# Design review of a minibinder against FliS

The target was the flagellar secretion chaperone FliS from Bacillota.

Target sequence: MNAFTTADVYKNQQVLTAPPEQLTLMLYNGAIRFINECIHAINEGKVEKAHNANIRTQQIISELMTTLDMQYDISKNLMALYDYIQYRLQMGNVKKDVAQMEEAKGLVTELRDTWLQAMKLARKERGADASDQAYARQRHG

Starting binder sequence: SSSPEFLRQLLGALKTKLNPEVEYLRREYERKKGGDPEAEAEARAAEEAAEAEAAPKKMLEYAEKFGFTQEDIEEVHRQAREVQ

Folding the sequences together gives this model.
């Protein structure tokens, strides 16, 4: 029995309130963490650990590819980028090549940072709308 | 360098669709409305409710599927707050 049942409830409550755009951010962060684990395991000569971390990363990239909304023009470019990242991960895994893992990590990091910028833009648009509504109510009150 | 339009397209493209049935209903609603402002507000509210309802279940699925930890979840929340 896990002694942290109450803590698990609090964790679940935080997850239960997360907005959808945070799902993508979590996938990017997770991929970066597992790539780092892969690199560290390669450098320590722990081949099975490196393989498992690499496979987990590939699974995350596959989820990003599967859930990509192809209605947007940018999605063709993103799909190609995800394909390239997968290729680097696969070859990096076969050869235990840290340089290819670092390249994949760099690309995922750029995507994550761009996604954060997109979230900031979306938040500004929501905040501006709320301010307009609040202003209108106050003017009549 | 990224333009606001590029970032909006990126957000739309990478936004996870968790419930195709709700998305279908939203599109049907938009197709049927004739520019009714009250209908537009209702459609937006329905979309937000569906996204809010579906996202937590998907996040739990991801945490189990990929082995995300409490620390991973907390980092996502921290990053999202810093952007705001």
């Amino acid at each position: 029995m896990n002694a942290f049942t109450t803590a698990d409830v609090y964790k679940n409550q935080q997850v239960l309130t997360a907005p959808p755009e945070q799902l993508t951010l979590m996938l990017y962060n997770g991929a970066i963490r597992f790539i780092n684990e892969c690199i560290h395991a390669i450098n320590e000569g722990k081949v099975e650990k490196a393989h498992n971390a690499n496979i987990r990363t590939q699974q995350i990239i596959s989820e990003l590819m599967t859930t990509l909304d192809m209605q947007y023009d940018i999605s063709k470019n993103l799909m190609a980028l995800y394909d390239y990242i997968q290729y680097r991960l696969q070859m990096g895994n076969v050869k235990k090549d840290v340089a290819q893992m670092e390249e994949a990590k760099g690309l995922v990091t750029e995507l994550r940072d761009t996604w954060l910028q997109a979230m900031k833009l979306a938040r500004k648009e929501r905040g501006a709308d709320a301010s307009d509504q609040a202003y209108a109510r106050q003017r009549h009150g | 360098s990224s333009s606001p339009e590029f970032l909006r397209q990126l957000l739309g493209a990478l936004k996870t669709k968790l419930n195709p049935e709700v998305e279908y209903l939203r599109r049907e609603y938009e197709r049927k409305k004739g520019g009714d402002p009250e209908a537009e507000a209702e459609a937006r509210a329905a979309e937000e409710a569906a996204e809010a309802e579906a996202a937590p279940k998907k996040m739990l699925e991801y945490a189990e599927k990929f082995g995300f930890t409490q620390e991973d979840i907390e980092e996502v929340h921290r990053q999202a707050r810093e952007v705001q």

All structures were computed rather than measured, so every effect on binding should be read as a prediction.

## The end of helix 1 and the face of helix 3

Step 1 combined L14→A and K15→R. Benchmarked against the starting design, this variant ranked far higher for predicted binding. Binder L14, at the end of helix 1, had rested against target L78, while K15 in the adjoining loop had no consistent partner. The binder now sat differently: A14 formed a backbone hydrogen bond to target T24, both new residues met target W115, and R15 also reached target P20. Helix 1 gained further contacts with target L121, Y72 and D73. A smaller residue at 14 may have let the helix settle closer, although neither substitution was tested alone here. The pair became the baseline.

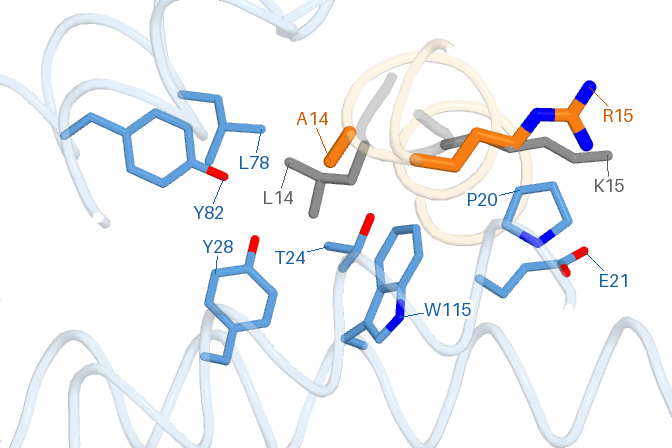
Binder L14→A and K15→R near target P20, T24, L78 and W115, with old side chains in gray, new ones in orange and target residues in blue. Here and below, any dashes link polar atoms that lie close in one sampled model; the text counts only contacts that most of the models share.

Step 2 introduced L60→E in helix 3, and the predicted interaction persisted essentially unaltered. The leucine's contact with target V15 disappeared and the glutamate found no lasting partner, while binder R8 picked up target E125. That hydrophobic contact therefore seemed dispensable, or its loss was offset. The baseline kept L60.

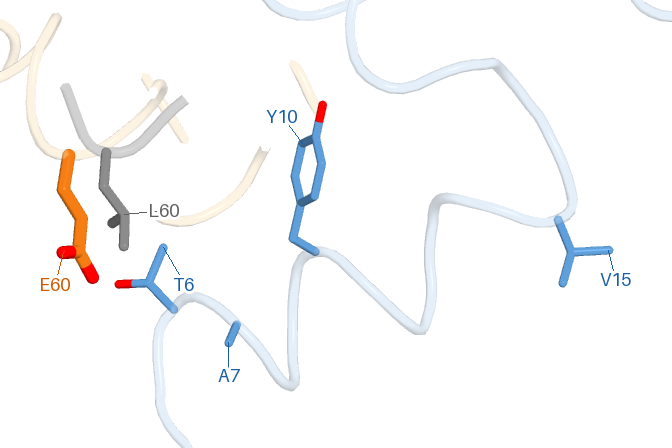
Binder L60→E with target T6, A7, Y10 and V15.

Step 3 paired A14→L with D72→Q in helix 4, and the complex was predicted to be far looser than with the baseline. Leucine preserved the contacts with target T24 and W115 and added target L78 and Y82, but binder T16 lost its hydrogen bonding to T24, and binder R27 its salt bridge to target D69. Glutamine replaced the salt bridge to target R33 with a hydrogen bond. Either added bulk or lost charge could have been responsible, and neither substitution was kept.

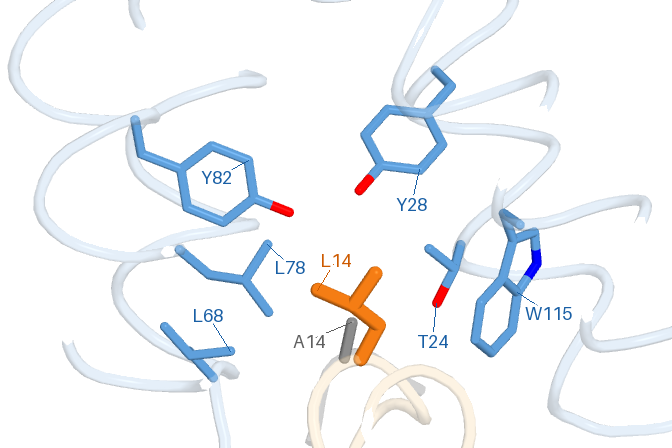
Binder A14→L among target T24, L78, Y82 and W115.

In step 4, the A13→W variant ranked far below the baseline for predicted binding. Binder A13, in helix 1, had lain against target Y72 and shared a main-chain hydrogen bond with target D69. Tryptophan did neither and only grazed target Q117. The binder was repositioned, with its L7 leaving target Q117 and L121, which suggested that the indole did not fit the alanine's site. A13 stayed.

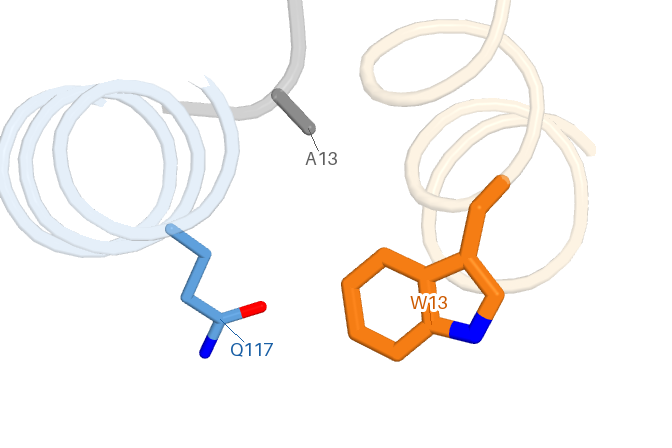
Binder A13→W near target Q117, with the old binder superimposed on the new pose.

## Helix 4 and the turn out of helix 1

Step 5 placed Q70→H in helix 4, leaving the modelled binding strength about the same. Glutamine had only brushed target N12 and Q14, and histidine made similarly faint contact with target Y10. The position appeared too peripheral for this exchange to matter, and Q70 was retained.

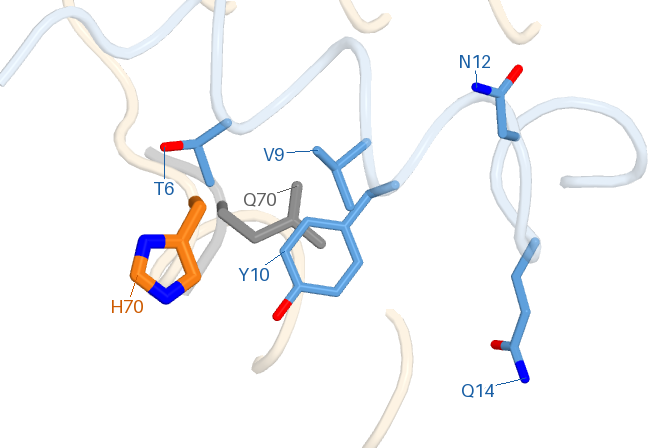
Binder Q70→H beside target Y10, N12 and Q14.

Step 6 tested R15→L, giving a complex expected to be much looser than the baseline's. Arginine had lain along target P20 and W115, whereas leucine joined target L78, L81 and L111. The binder moved, losing the contacts of F6 with target I74 and L7 with target Q117, plus the salt bridge from R8 to target E125. Burying the leucine may have drawn helix 1 out of place. The baseline was unchanged.

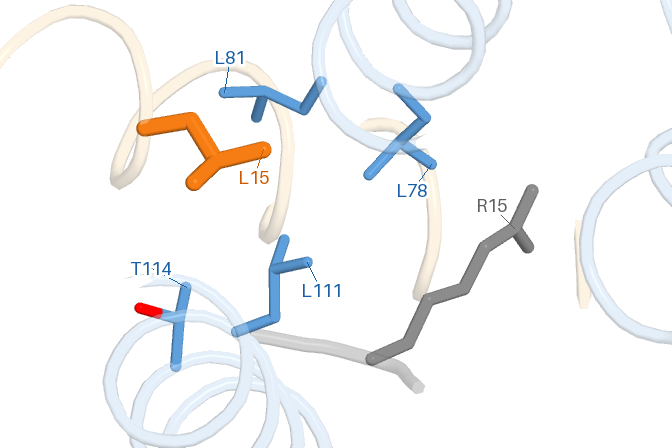
Binder R15→L with target L78, L81, L111 and T114, the old binder overlaid on the new pose.

Step 7, A13→I, ranked far lower than the baseline for computed binding. Isoleucine kept the contact with target Y72 and added target L68, I74 and S75, but gave up the main-chain bond to target D69. Binder A14 and T16 also lost their backbone bonds to target T24. The branched side chain probably held the backbone away from its polar partners, and it was not adopted.

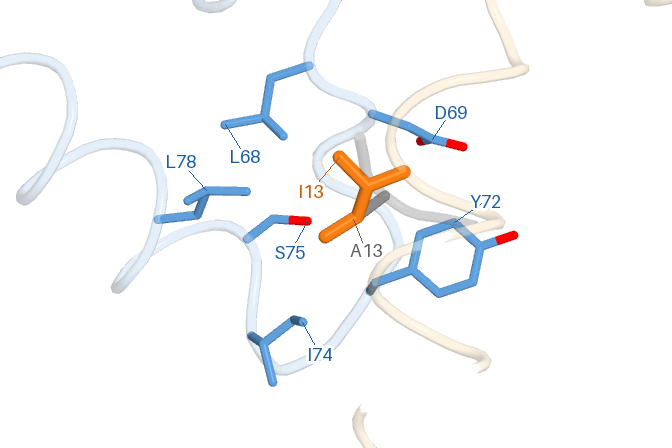
Binder A13→I among target L68, D69, Y72, I74 and S75.

Once A13→H was introduced in step 8, the predicted interaction weakened sharply. Histidine met target I74 in place of D69 and Y72, and binder Q9, a helical turn away, lost its hold on target Y72, D73 and I74. A polar ring seemed no easier to accommodate than a large hydrophobic group, so alanine remained.

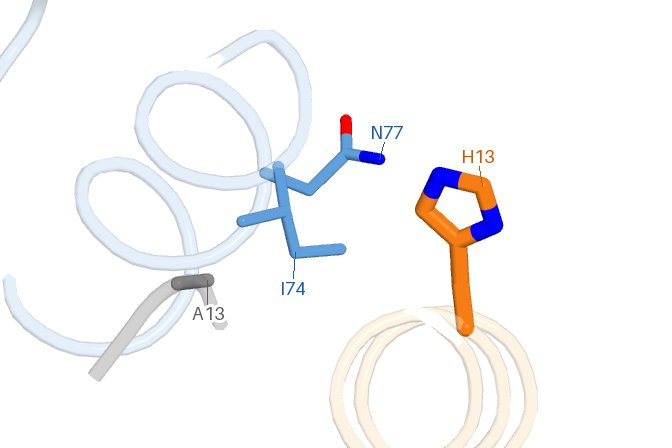
Binder A13→H near target I74 and N77, with the old binder laid over the new pose.

Step 9 brought Q70→I and V76→H into helix 4, and the modelled complex was likely far looser than with the baseline. Isoleucine traded the glutamine's faint contacts for target T6 and Y10. Histidine kept the valine's neighbors, target Q22, L25 and M26, and hydrogen-bonded to Q22, but binder Q79 came away from target L25. A larger polar ring on this mostly hydrophobic patch was a plausible cause, though the pairing left that unproven. Both were set aside.

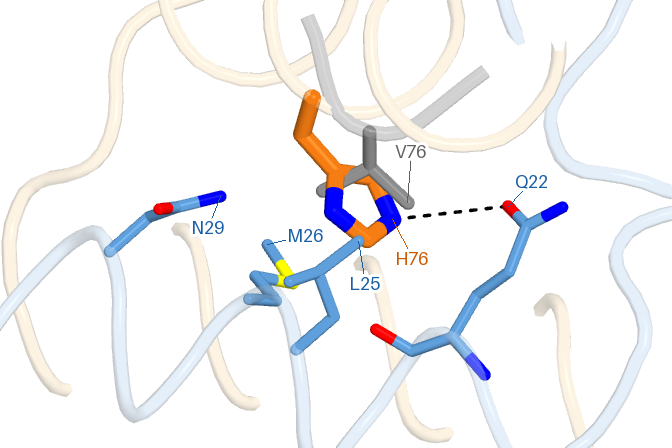
Binder V76→H against target Q22, L25, M26 and N29.

In step 10, the A13→T variant ranked lower than the baseline for predicted binding. Threonine preserved the main-chain bond to target D69 and the contact with Y72, adding target L68, I74 and L78. However, binder A14 and T16 lost their hydrogen bonds to target T24. The milder penalty than with isoleucine was consistent with a site that had little room beyond a methyl group. A13 was kept.

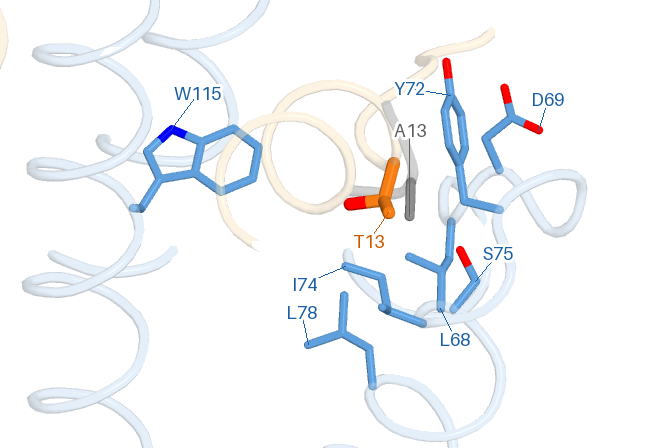
Binder A13→T with target L68, D69, Y72, I74 and L78.

## Helix 3 and the binder loop around target L23

With A55→T introduced in step 11, the predicted interaction strengthened. Alanine in helix 3 had only skimmed target A18, P19 and L23, while threonine sat firmly against A18 and L23, probably by filling a small gap. Binder K17 also gained target T67. The improvement came although binder T16 lost its backbone bond to target T24, L18 its contact with target L23, and R27 a hydrogen bond to target Q71. This variant became the baseline.

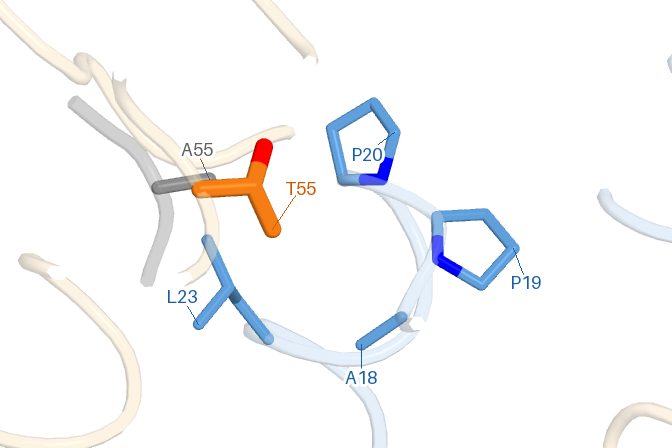
Binder A55→T beside target A18, P19, P20 and L23.

Step 12 made T16→I in the loop after helix 1, and the complex was predicted to be about as tight as the new baseline's. Isoleucine kept the threonine's contact with target L23 and added target T67. Binder K17 meanwhile left T67 and formed a salt bridge with target D69, and binder Q9 lost a hydrogen bond to target I74. Gains and losses may have cancelled, and T16 stayed.

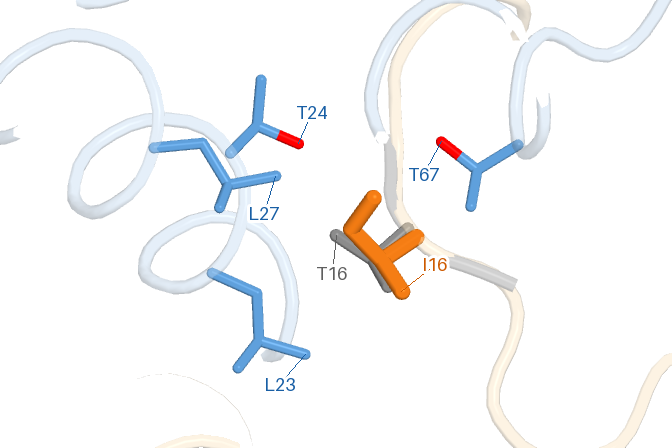
Binder T16→I with target L23, T24, L27 and T67.

Step 13 combined L18→E in the same loop with E74→M in helix 4, and ranked below the baseline for computed binding. Glutamate settled against target L23, which leucine had only grazed, while methionine lost the faint contact of binder E74 with target Q14. Placing a charge beside a hydrophobic side chain may have been costly, but the contacts did not single out either substitution. Neither was carried forward.

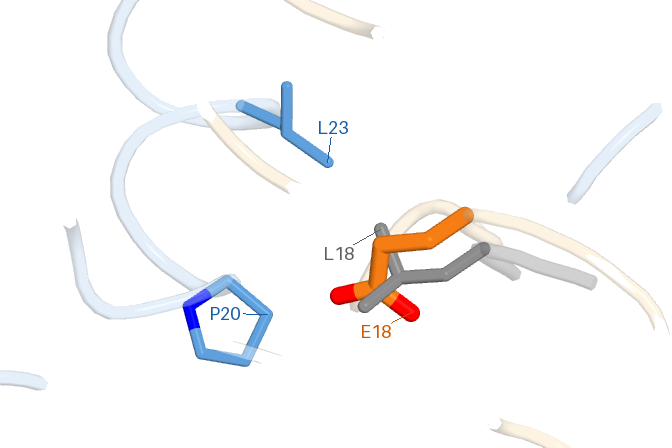
Binder L18→E near target P20 and L23.

After A13→M and R15→E were made together in step 14, the modelled interaction weakened greatly. Methionine spread across target L68, Y72, I74 and L78 without the main-chain bond to D69. Binder R15 had only light contacts in this baseline, including target W115, and glutamate merely brushed target P20. The binder changed position, and its A14 lost the bond to target T24. This resembled other enlargements at 13, though charge reversal at 15 could also have contributed. The baseline stood.

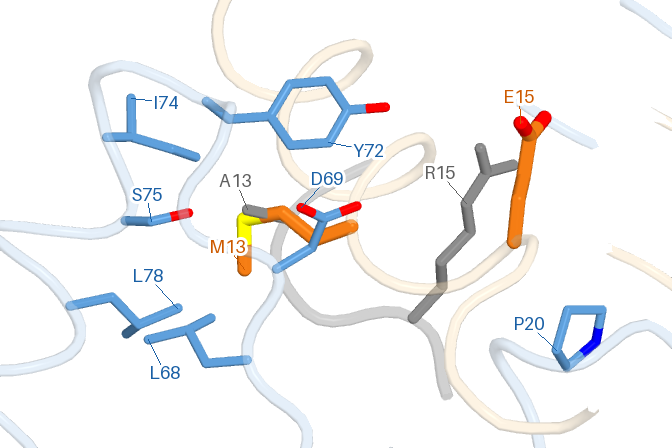
Binder A13→M and R15→E with target P20, L68, D69, Y72, I74 and L78.

## The outer stretches of helices 3 and 4

Step 15 tested E47→L in helix 3, and predicted affinity was likely no different from the baseline's. Neither side chain engaged the target consistently, which fitted the result. Elsewhere, binder L18 gained target L23 and binder K17 lost target T67. E47 was retained.

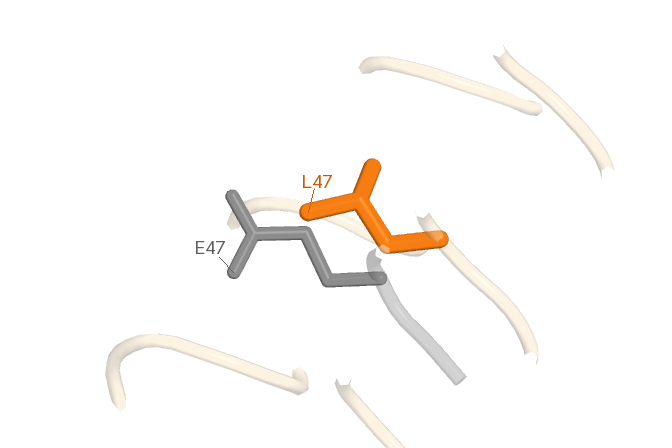
Binder E47→L, with no target residue near enough to be drawn.

In step 16, the V83→I variant ranked about level with the baseline for predicted binding. Near the end of helix 4, isoleucine kept the valine's contacts with target L116, M119 and K120 and added target R123, which also hydrogen-bonded to the backbone of binder A80. Valine apparently covered this patch well enough, and it stayed.

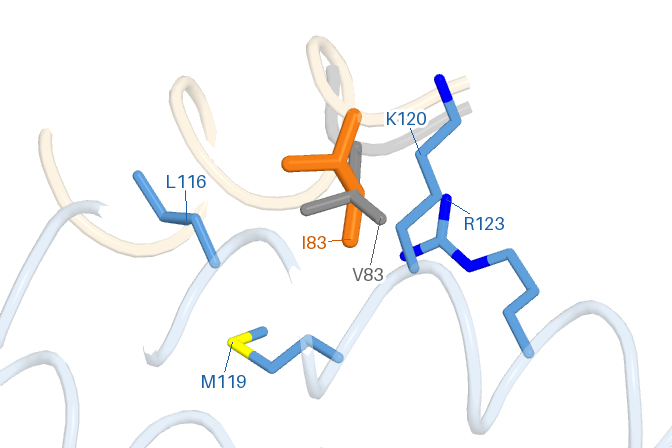
Binder V83→I against target L116, M119, K120 and R123.

## The interface as a whole

The best design was that of step 11, carrying L14→A, K15→R and A55→T. It ranked far above the start for predicted binding, and its interface was modelled with confidence.

Final binder sequence: SSSPEFLRQLLGAARTKLNPEVEYLRREYERKKGGDPEAEAEARAAEEAAEAEATPKKMLEYAEKFGFTQEDIEEVHRQAREVQ

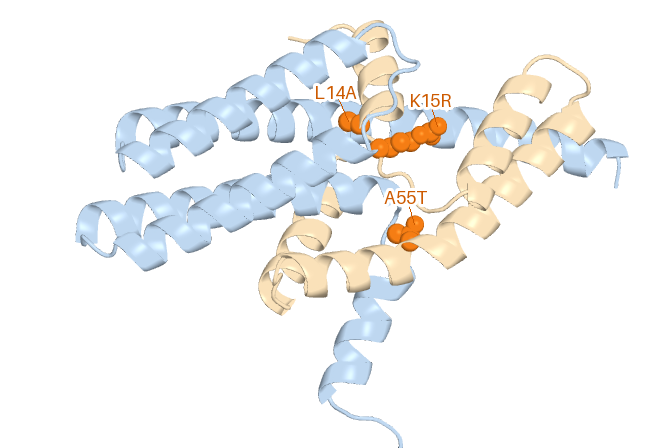
The whole final complex, with the target in pale blue, the binder in pale orange and the side chains changed by L14→A, K15→R and A55→T as orange spheres.

The predictions favored a binder whose first helix ended in small residues, with backbone hydrogen bonds to target D69 and T24. Alanine at 13 outranked every replacement tried. Alanine was also preferred at 14, though only in paired substitutions, and arginine clearly outranked leucine at 15. At 55, a little more bulk helped, with threonine reaching target A18 and L23.

Much of the remaining modelled interface was never varied. Binder F6, L7, L10 and L11 covered target I74, W115 and A118, while binder M59, Y62, F66 and F68 covered the hydrophobic surface around target L23, M26, L27 and I60. Binder Y62 and K65 made polar contacts with target E63. Paired substitutions gave tentative support for keeping an acid at 72, opposite target R33, and a compact hydrophobic residue at 76. Binder positions 16, 47, 60, 70 and 83 each tolerated the substitution tested alone there.

The predictions argued against anything larger than alanine at 13, against leucine at 15 and, less certainly, against glutamate at 15 or 18. Above all, they favored keeping the end of helix 1 seated against the target over adding side-chain contacts that displaced it.